The starting design is a 115-residue nanobody (VHH) directed at a MoaD/ThiS family protein from a Chloroflexota bacterium. Every structure and outcome described here comes from computation, and nothing has been measured.

Target sequence, possibly one domain of the protein: MQAMEATTAPTKVIYGVNELDLDLAGKSIRGIWKVLEQVLNIPRDAAVSVNGDRVQDDYVVRPGDEIEFQKQAGVKGRSA

Starting nanobody: QVQLQESGGGLVQPGGSLRLSCAASGSISSSLAVGWYRQPPGKQREWVATIFSLGNIFYADSVKGRFAISRDNAKNTVYLQMNDLKPEDTAVYYCNAADVDSSSWGQGTQVTVSS

Predicted complex (target, then binder):
Amino acid sequence: MQAMEATTAPTKVIYGVNELDLDLAGKSIRGIWKVLEQVLNIPRDAAVSVNGDRVQDDYVVRPGDEIEFQKQAGVKGRSA
Amino acid sequence: QVQLQESGGGLVQPGGSLRLSCAASGSISSSLAVGWYRQPPGKQREWVATIFSLGNIFYADSVKGRFAISRDNAKNTVYLQMNDLKPEDTAVYYCNAADVDSSSWGQGTQVTVSS
Repeated sequence: MQAMEATTAPTKVIYGVNELDLDLAGKSIRGIWKVLEQVLNIPRDAAVSVNGDRVQDDYVVRPGDEIEFQKQAGVKGRSA
Repeated sequence: QVQLQESGGGLVQPGGSLRLSCAASGSISSSLAVGWYRQPPGKQREWVATIFSLGNIFYADSVKGRFAISRDNAKNTVYLQMNDLKPEDTAVYYCNAADVDSSSWGQGTQVTVSS
């Protein structure tokens, strides 16, 4: 039982078959993308939603947020 | 900014083991992710393993089951235990601490796997 409240709740990232609890509160989607792109091979033109709503890449993640990346159809690796 | 210094590289025979260390001069526990990357001779840098702030760990397919990443927050150090080393693991290994608008890289440590 933690003494801290919901402000320390982990965030969740969903991409394809991956569903991960991570500590992303306080980070922008842009910063998160840089890290996750390398680890999960997320395309730069992927769509991103938080709690089911599309967000801009400057959105700052809050505790408990559920972040979903969705791959767009296209060429692997790099889009022009 | 966090300054990173890798150590523990060297020459090892196939099947051998090495443990790399990435020591930080600042708080590494506040970074979103700390990872190991490697650059084989004449090739682009490639991702090896990442540990996130909550302890979630990911590996590249080529090293799963052989490498283990870990973190000691009290020492501001991340480790990469490399077992069952193969010639294709030969590379300069870099540590990276990533956050929102910045990332910090170490200078690298050479790992050479050769009989």

Residues are numbered sequentially along each chain, without an antibody numbering scheme. The nanobody sits on a largely hydrophobic patch formed by a target strand (Leu20, Asp21, Leu22), the following loop (Asp23, Leu24, Lys27) and a helix (Gly31, Val35, Leu36, Val39, Leu40). CDR2 spans strand and helix through Phe52 and Phe58, while its Leu54 and Asn56 lie along the strand. Binder Trp47 and Thr50 meet target Val39, and CDR1 Leu32 rests between loop and helix. In CDR3, Val100 contacts target Lys27 and Gly31, and Asp99 forms a salt bridge with that lysine.

Each mutant is made from, and compared with, the best design so far, called the template.

## Mutant 1: S103E

S103E places an acid at CDR3 Ser103, which has no stable contact with the target. The mutant ranks about level with the starting design, which remains the template. Glu103 also makes no lasting contact, so its charge probably has nothing to act on.

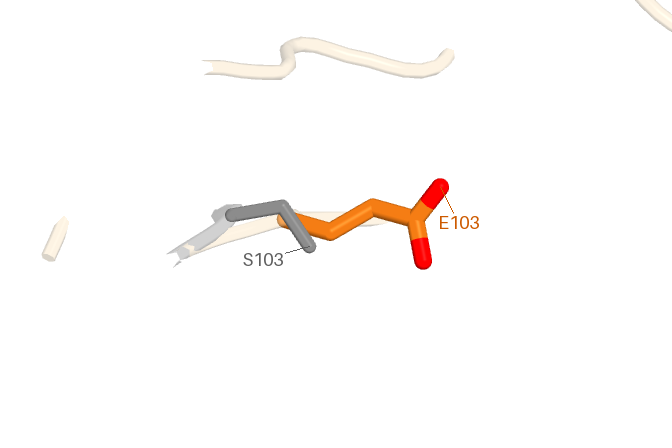
The S103E site, with no target residue near enough to draw; close-ups show the old side chain in gray, the new one in orange and target residues in blue. Dashes in these pictures mark polar contacts in a single prediction; only those that persist from model to model count as bonds in the text.

## Mutant 2: A33Y and F58N

A33Y enlarges CDR1 Ala33, which only grazes target Val35. F58N removes a CDR2 ring that lies against target Leu20, Val39 and Leu40. The modelled interface improves, and both swaps enter the template.

Tyr33 covers target Val35 and Val39 and hydrogen-bonds to the Val35 backbone, while Asn58 hydrogen-bonds to the Val39 backbone. Elsewhere, binder Asp101 takes over the salt bridge to target Lys27 from Asp99, and binder Leu54 leaves target Leu22. Anchoring to the helix backbone plausibly outweighs the lost ring, although neither swap can be credited alone.

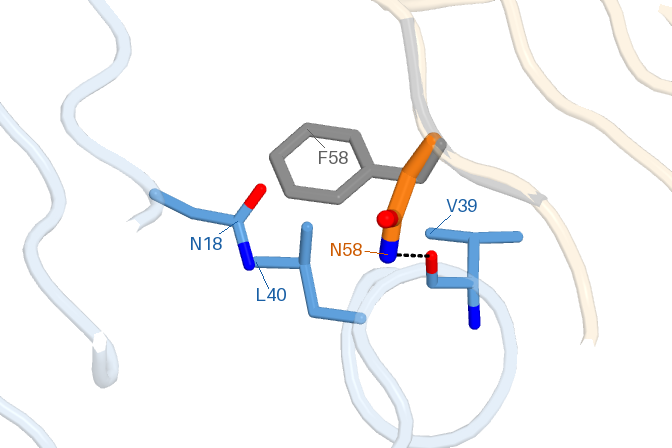
F58N beside target Asn18, Val39 and Leu40, with the old binder laid onto the new pose.

## Mutant 3: N58I and A98T

N58I replaces the CDR2 amide bonded to the target Val39 backbone, and A98T enlarges CDR3 Ala98, which is in marginal contact with target Val35. This pair scores below the template and is dropped.

Ile58 and Thr98 rest on target Val39 and Val35, respectively, but the hydrogen bond is gone. Binder Phe52 also loses target Val39, and binder Tyr37 replaces Trp47 against target Gln38. The missing bond is a likely cost, though the two swaps are not separated.

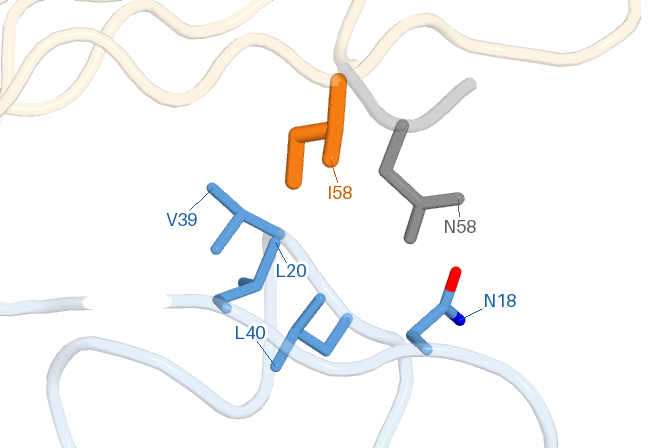
N58I with target Asn18, Leu20, Val39 and Leu40.

## Mutant 4: L32M

CDR1 Leu32 now lies among target Leu22, Leu24 and Val35, and L32M gives it a longer, unbranched side chain. The mutant ranks worse. Met32 keeps those partners and also reaches target Leu36, so lost contacts do not explain the result. Branched, less flexible leucine may simply fit this site more closely.

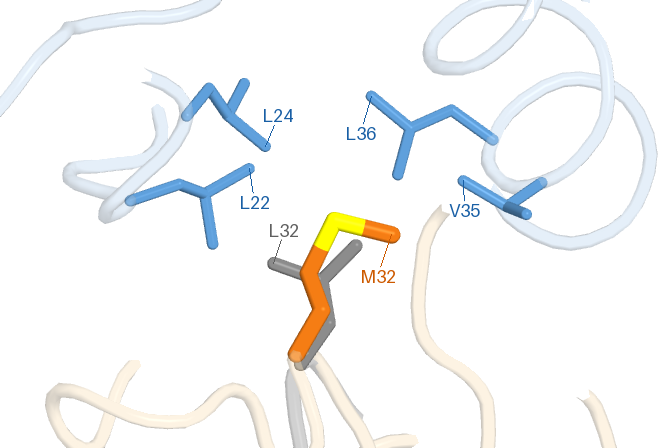
L32M among target Leu22, Leu24, Val35 and Leu36.

## Mutant 5: Y33K

Y33K puts lysine in place of the CDR1 tyrosine that covers target Val35 and Val39 and bonds to the helix backbone. The mutant is predicted to bind far worse. It has no reliable placement on the target, so new contacts cannot be assigned. A flexible, charged chain is probably a poor substitute for a ring lying on valines.

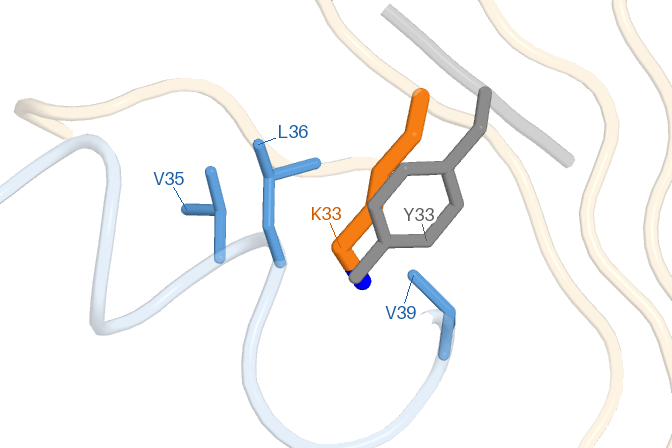
Y33K with target Val35, Leu36 and Val39.

## Mutant 6: L32F and D101E

L32F introduces a ring where binder Leu32 meets target Leu22, Leu24 and Val35. D101E lengthens the CDR3 acid paired with target Lys27. Together they score far below the template, and the binding mode becomes uncertain. Phenylalanine may crowd the leucine site, but the longer acid could also contribute.

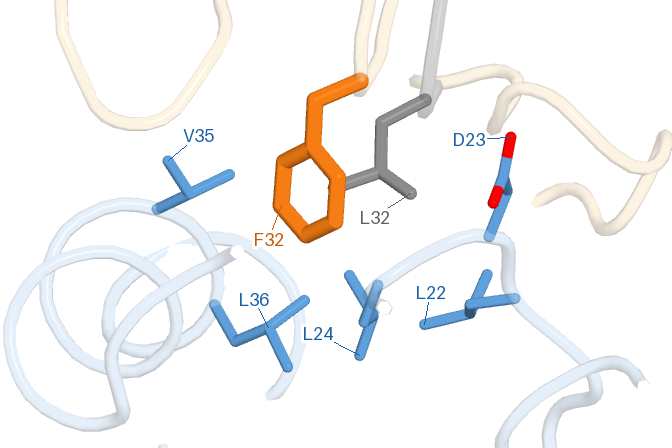
L32F near target Leu22, Asp23, Leu24, Val35 and Leu36.

## Mutant 7: V100N

CDR3 Val100 sits against target Lys27 and Gly31, and V100N makes it polar with little change in size. The modelled interface deteriorates sharply, leaving no well-defined arrangement of the two chains. Glycine allows a close approach to the helix, and an amide there would probably shed water without gaining good hydrogen bonds.

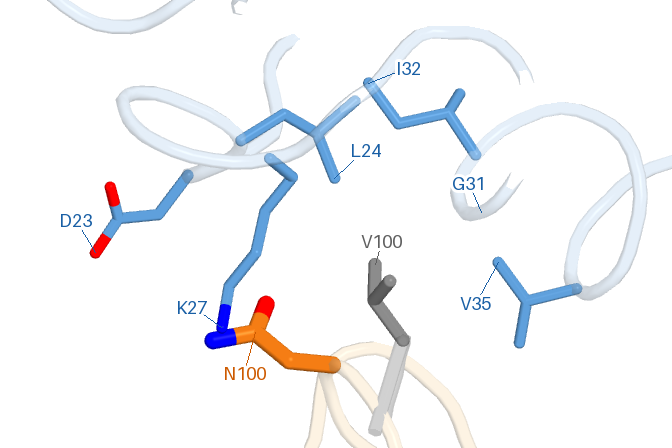
V100N laid onto the earlier design's pose, near target Leu24, Lys27, Gly31 and Ile32.

## Mutant 8: F52Y and V100E

F52Y adds a hydroxyl to CDR2 Phe52, which is surrounded by target Leu20, Leu22, Leu36, Val39 and Leu40. V100E puts a charge where binder Val100 meets target Lys27 and Gly31. The mutant ranks far worse and cannot be placed with confidence. Either swap could push a polar group into a nonpolar contact, and any attraction between Glu100 and target Lys27 appears insufficient to compensate.

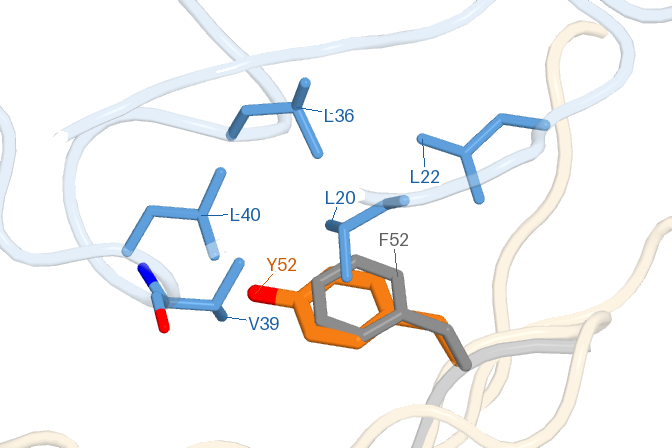
F52Y laid onto the earlier design's pose, among target Leu20, Leu22, Leu36, Val39 and Leu40.

## Mutant 9: L32Q and D99N

L32Q brings an amide to the CDR1 position touching target Leu22, Leu24 and Val35. D99N neutralizes CDR3 Asp99, which now only brushes target Val35. Predicted binding is far worse, and no dependable complex emerges. Loss of the hydrophobic leucine is the likelier cause, given the small role of Asp99, but this pair does not isolate it.

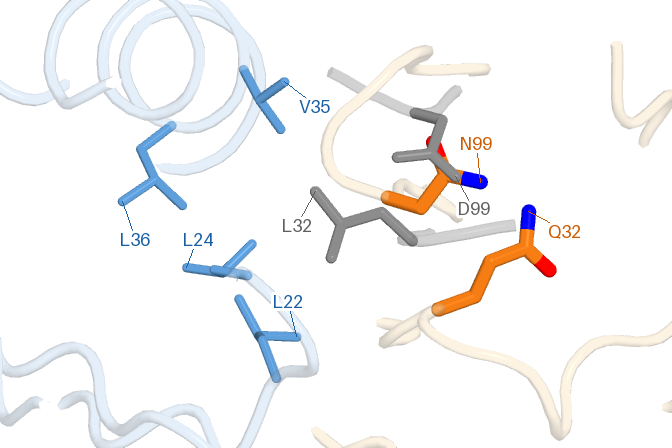
L32Q and D99N with target Leu22, Leu24, Val35 and Leu36.

## Mutant 10: V100I

V100I adds one carbon to the CDR3 valine that contacts target Lys27 and Gly31. The mutant scores far below the template, and its position on the target is unresolved. Since isoleucine is also hydrophobic and branched, the site probably restricts size and shape as well as polarity.

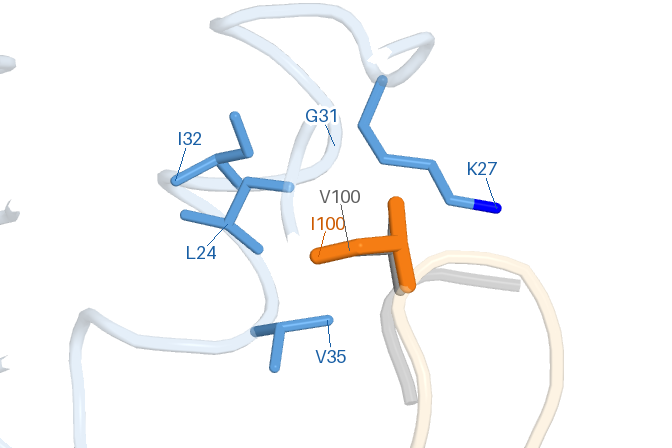
V100I with target Leu24, Lys27, Gly31, Ile32 and Val35.

## Mutant 11: S53V

S53V changes CDR2 Ser53, which makes no persistent target contact. The mutant ranks better and becomes the template.

Val53 only skims target Leu22. Binder Phe52 loses its contact with that leucine, and the salt bridge from binder Asp101 to target Lys27 disappears. These changes do not explain the gain, though valine might help hold CDR2 in a favorable shape.

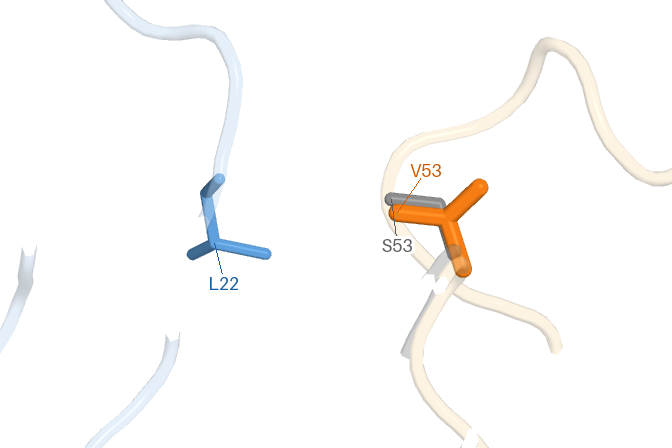
S53V next to target Leu22.

## Mutant 12: Y33F

Y33F removes the hydroxyl from CDR1 Tyr33, which in this template touches target Val35, Leu36 and Val39 and bonds to the Val35 backbone. The modelled interface deteriorates greatly.

Phe33 retains the same nonpolar partners but cannot form the hydrogen bond. Binder Leu32 loses target Val35, and binder Asp101 regains its salt bridge to target Lys27. Because only the hydroxyl differs, its backbone bond is probably a major part of what tyrosine contributes.

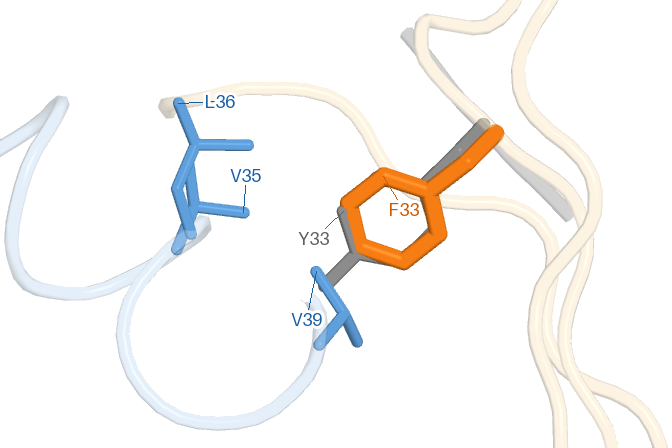
Y33F against target Val35, Leu36 and Val39.

## Mutant 13: S31Y

S31Y installs an aromatic ring at CDR1 Ser31, which does not consistently touch the target. This mutant is predicted to bind better, and the swap is carried forward. Tyr31 has no regular target partner either, so the contacts offer no explanation. An indirect effect on neighboring Leu32 and Tyr33 is possible.

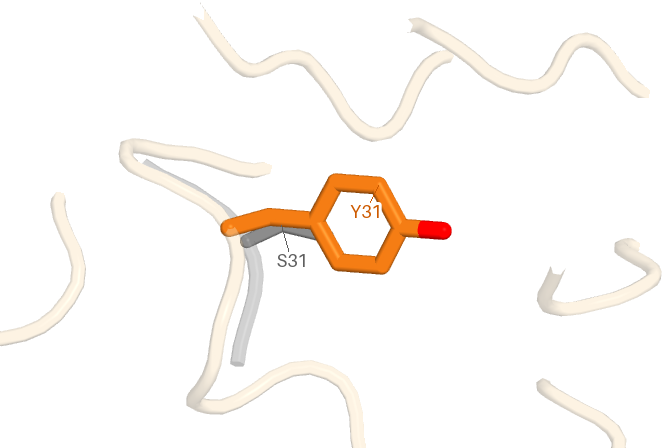
The S31Y site, with no target residue close enough to be shown.

## Mutant 14: L32N

Binder Leu32 now contacts target Leu22 and Leu24, and L32N substitutes a polar side chain of similar shape. The mutant ranks far worse, with no trustworthy binding geometry. As a single swap, it supports the inference that these target leucines need a hydrophobic partner.

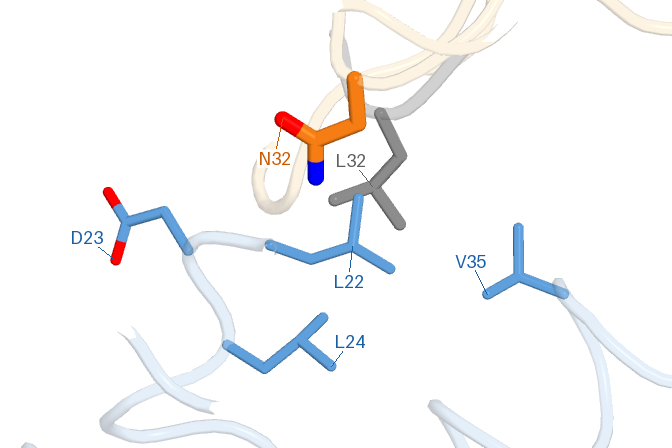
L32N laid onto the earlier design's pose, beside target Leu22, Asp23, Leu24 and Val35.

## Mutant 15: L32F and V100W

L32F enlarges the CDR1 leucine resting on target Leu22 and Leu24. V100W enlarges the CDR3 valine, now touching target Lys27, Gly31 and Ile32. The pair scores far below the template and yields no convincing complex. Crowding at either site is plausible, especially as even isoleucine is poorly tolerated at binder position 100.

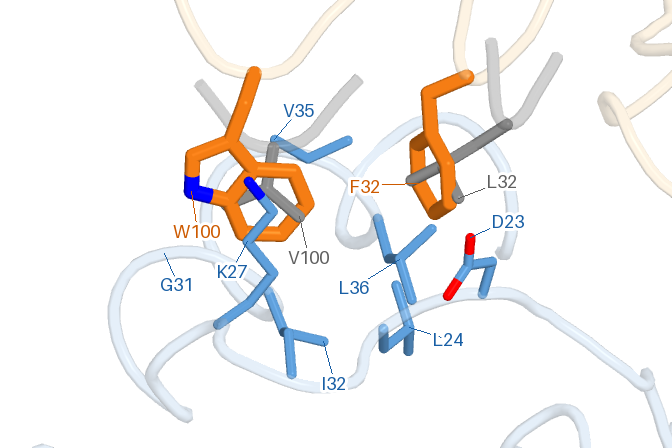
V100W and L32F with target Leu24, Lys27, Gly31, Ile32 and Val35 among the residues drawn.

## Mutant 16: Y33W and N58S

Y33W and N58S replace the binder residues that hydrogen-bond to the backbone at target Val35 and Val39, respectively. The mutant is predicted to bind far worse, and its contacts are too uncertain to read. Tryptophan lacks the tyrosine hydroxyl and serine is shorter than asparagine, so both bonds may be lost. The share of each swap is unknown.

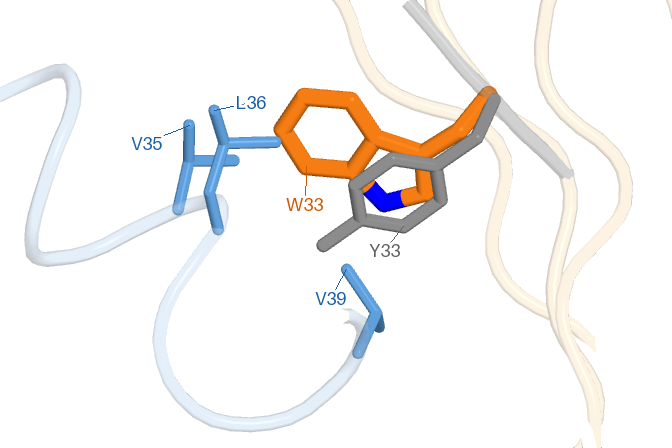
Y33W laid onto the earlier design's pose, with target Val35, Leu36 and Val39.

## Mutant 17: S103Q

S103Q puts a longer, neutral side chain at CDR3 Ser103, which still lacks a stable target partner. The ranking is essentially unchanged, and the template keeps serine. Gln103 makes only glancing contact with target Val35, consistent with a position at the margin of the interface.

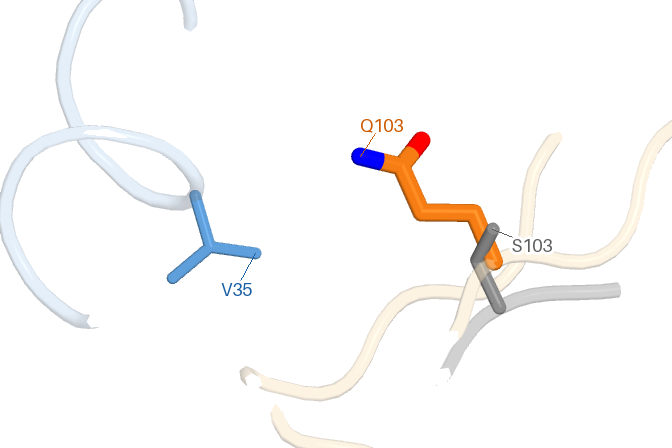
S103Q near target Val35.

## The resulting design

The best design overall is mutant 13, which carries S31Y, A33Y, S53V and F58N. It ranks far better than the starting nanobody, and its interface is predicted with confidence.

Final sequence: QVQLQESGGGLVQPGGSLRLSCAASGSISSYLYVGWYRQPPGKQREWVATIFVLGNINYADSVKGRFAISRDNAKNTVYLQMNDLKPEDTAVYYCNAADVDSSSWGQGTQVTVSS

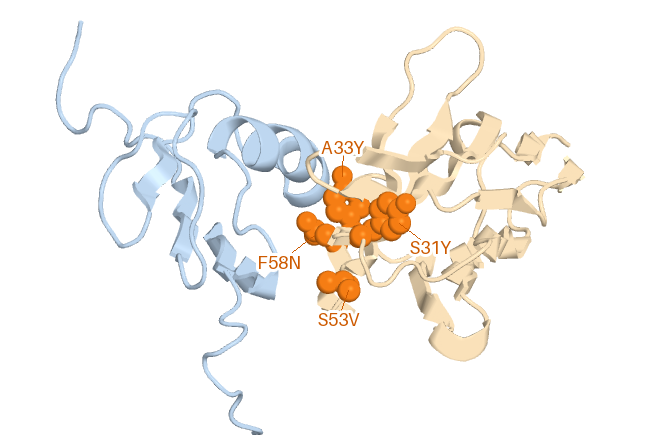
The whole final complex, with the target in pale blue, the binder in pale orange and the side chains that differ from the start as orange spheres.

## What the target favors

The predictions favor a binder that covers the hydrophobic surface between strand and helix and hydrogen-bonds to the helix backbone. Binder position 33 calls for tyrosine, whose ring lies on target Val35 and Val39 while its hydroxyl reaches the backbone. Binder Asn58 supplies a similar bond at target Val39, although it is only ever changed alongside another residue.

Closely fitting aliphatic side chains are favored at binder position 32, with leucine against target Leu22 and Leu24, and at position 100, with valine against target Lys27, Gly31 and Ile32. Binder Phe52, never varied alone, bridges target Leu20 and the helix. Around it, binder Trp47 and Thr50 contact the helix, and Leu54 and Asn56 the strand. Binder Tyr31 and Val53 improve the ranking with little or no direct contact, while both swaps at position 103 are neutral. A salt bridge to target Lys27 appears dispensable.

The predictions disfavor polar or larger side chains at binder positions 32 and 100, and swaps that give up the backbone hydrogen bonds. At these sites even the conservative changes L32M, V100I and Y33F are predicted to weaken binding.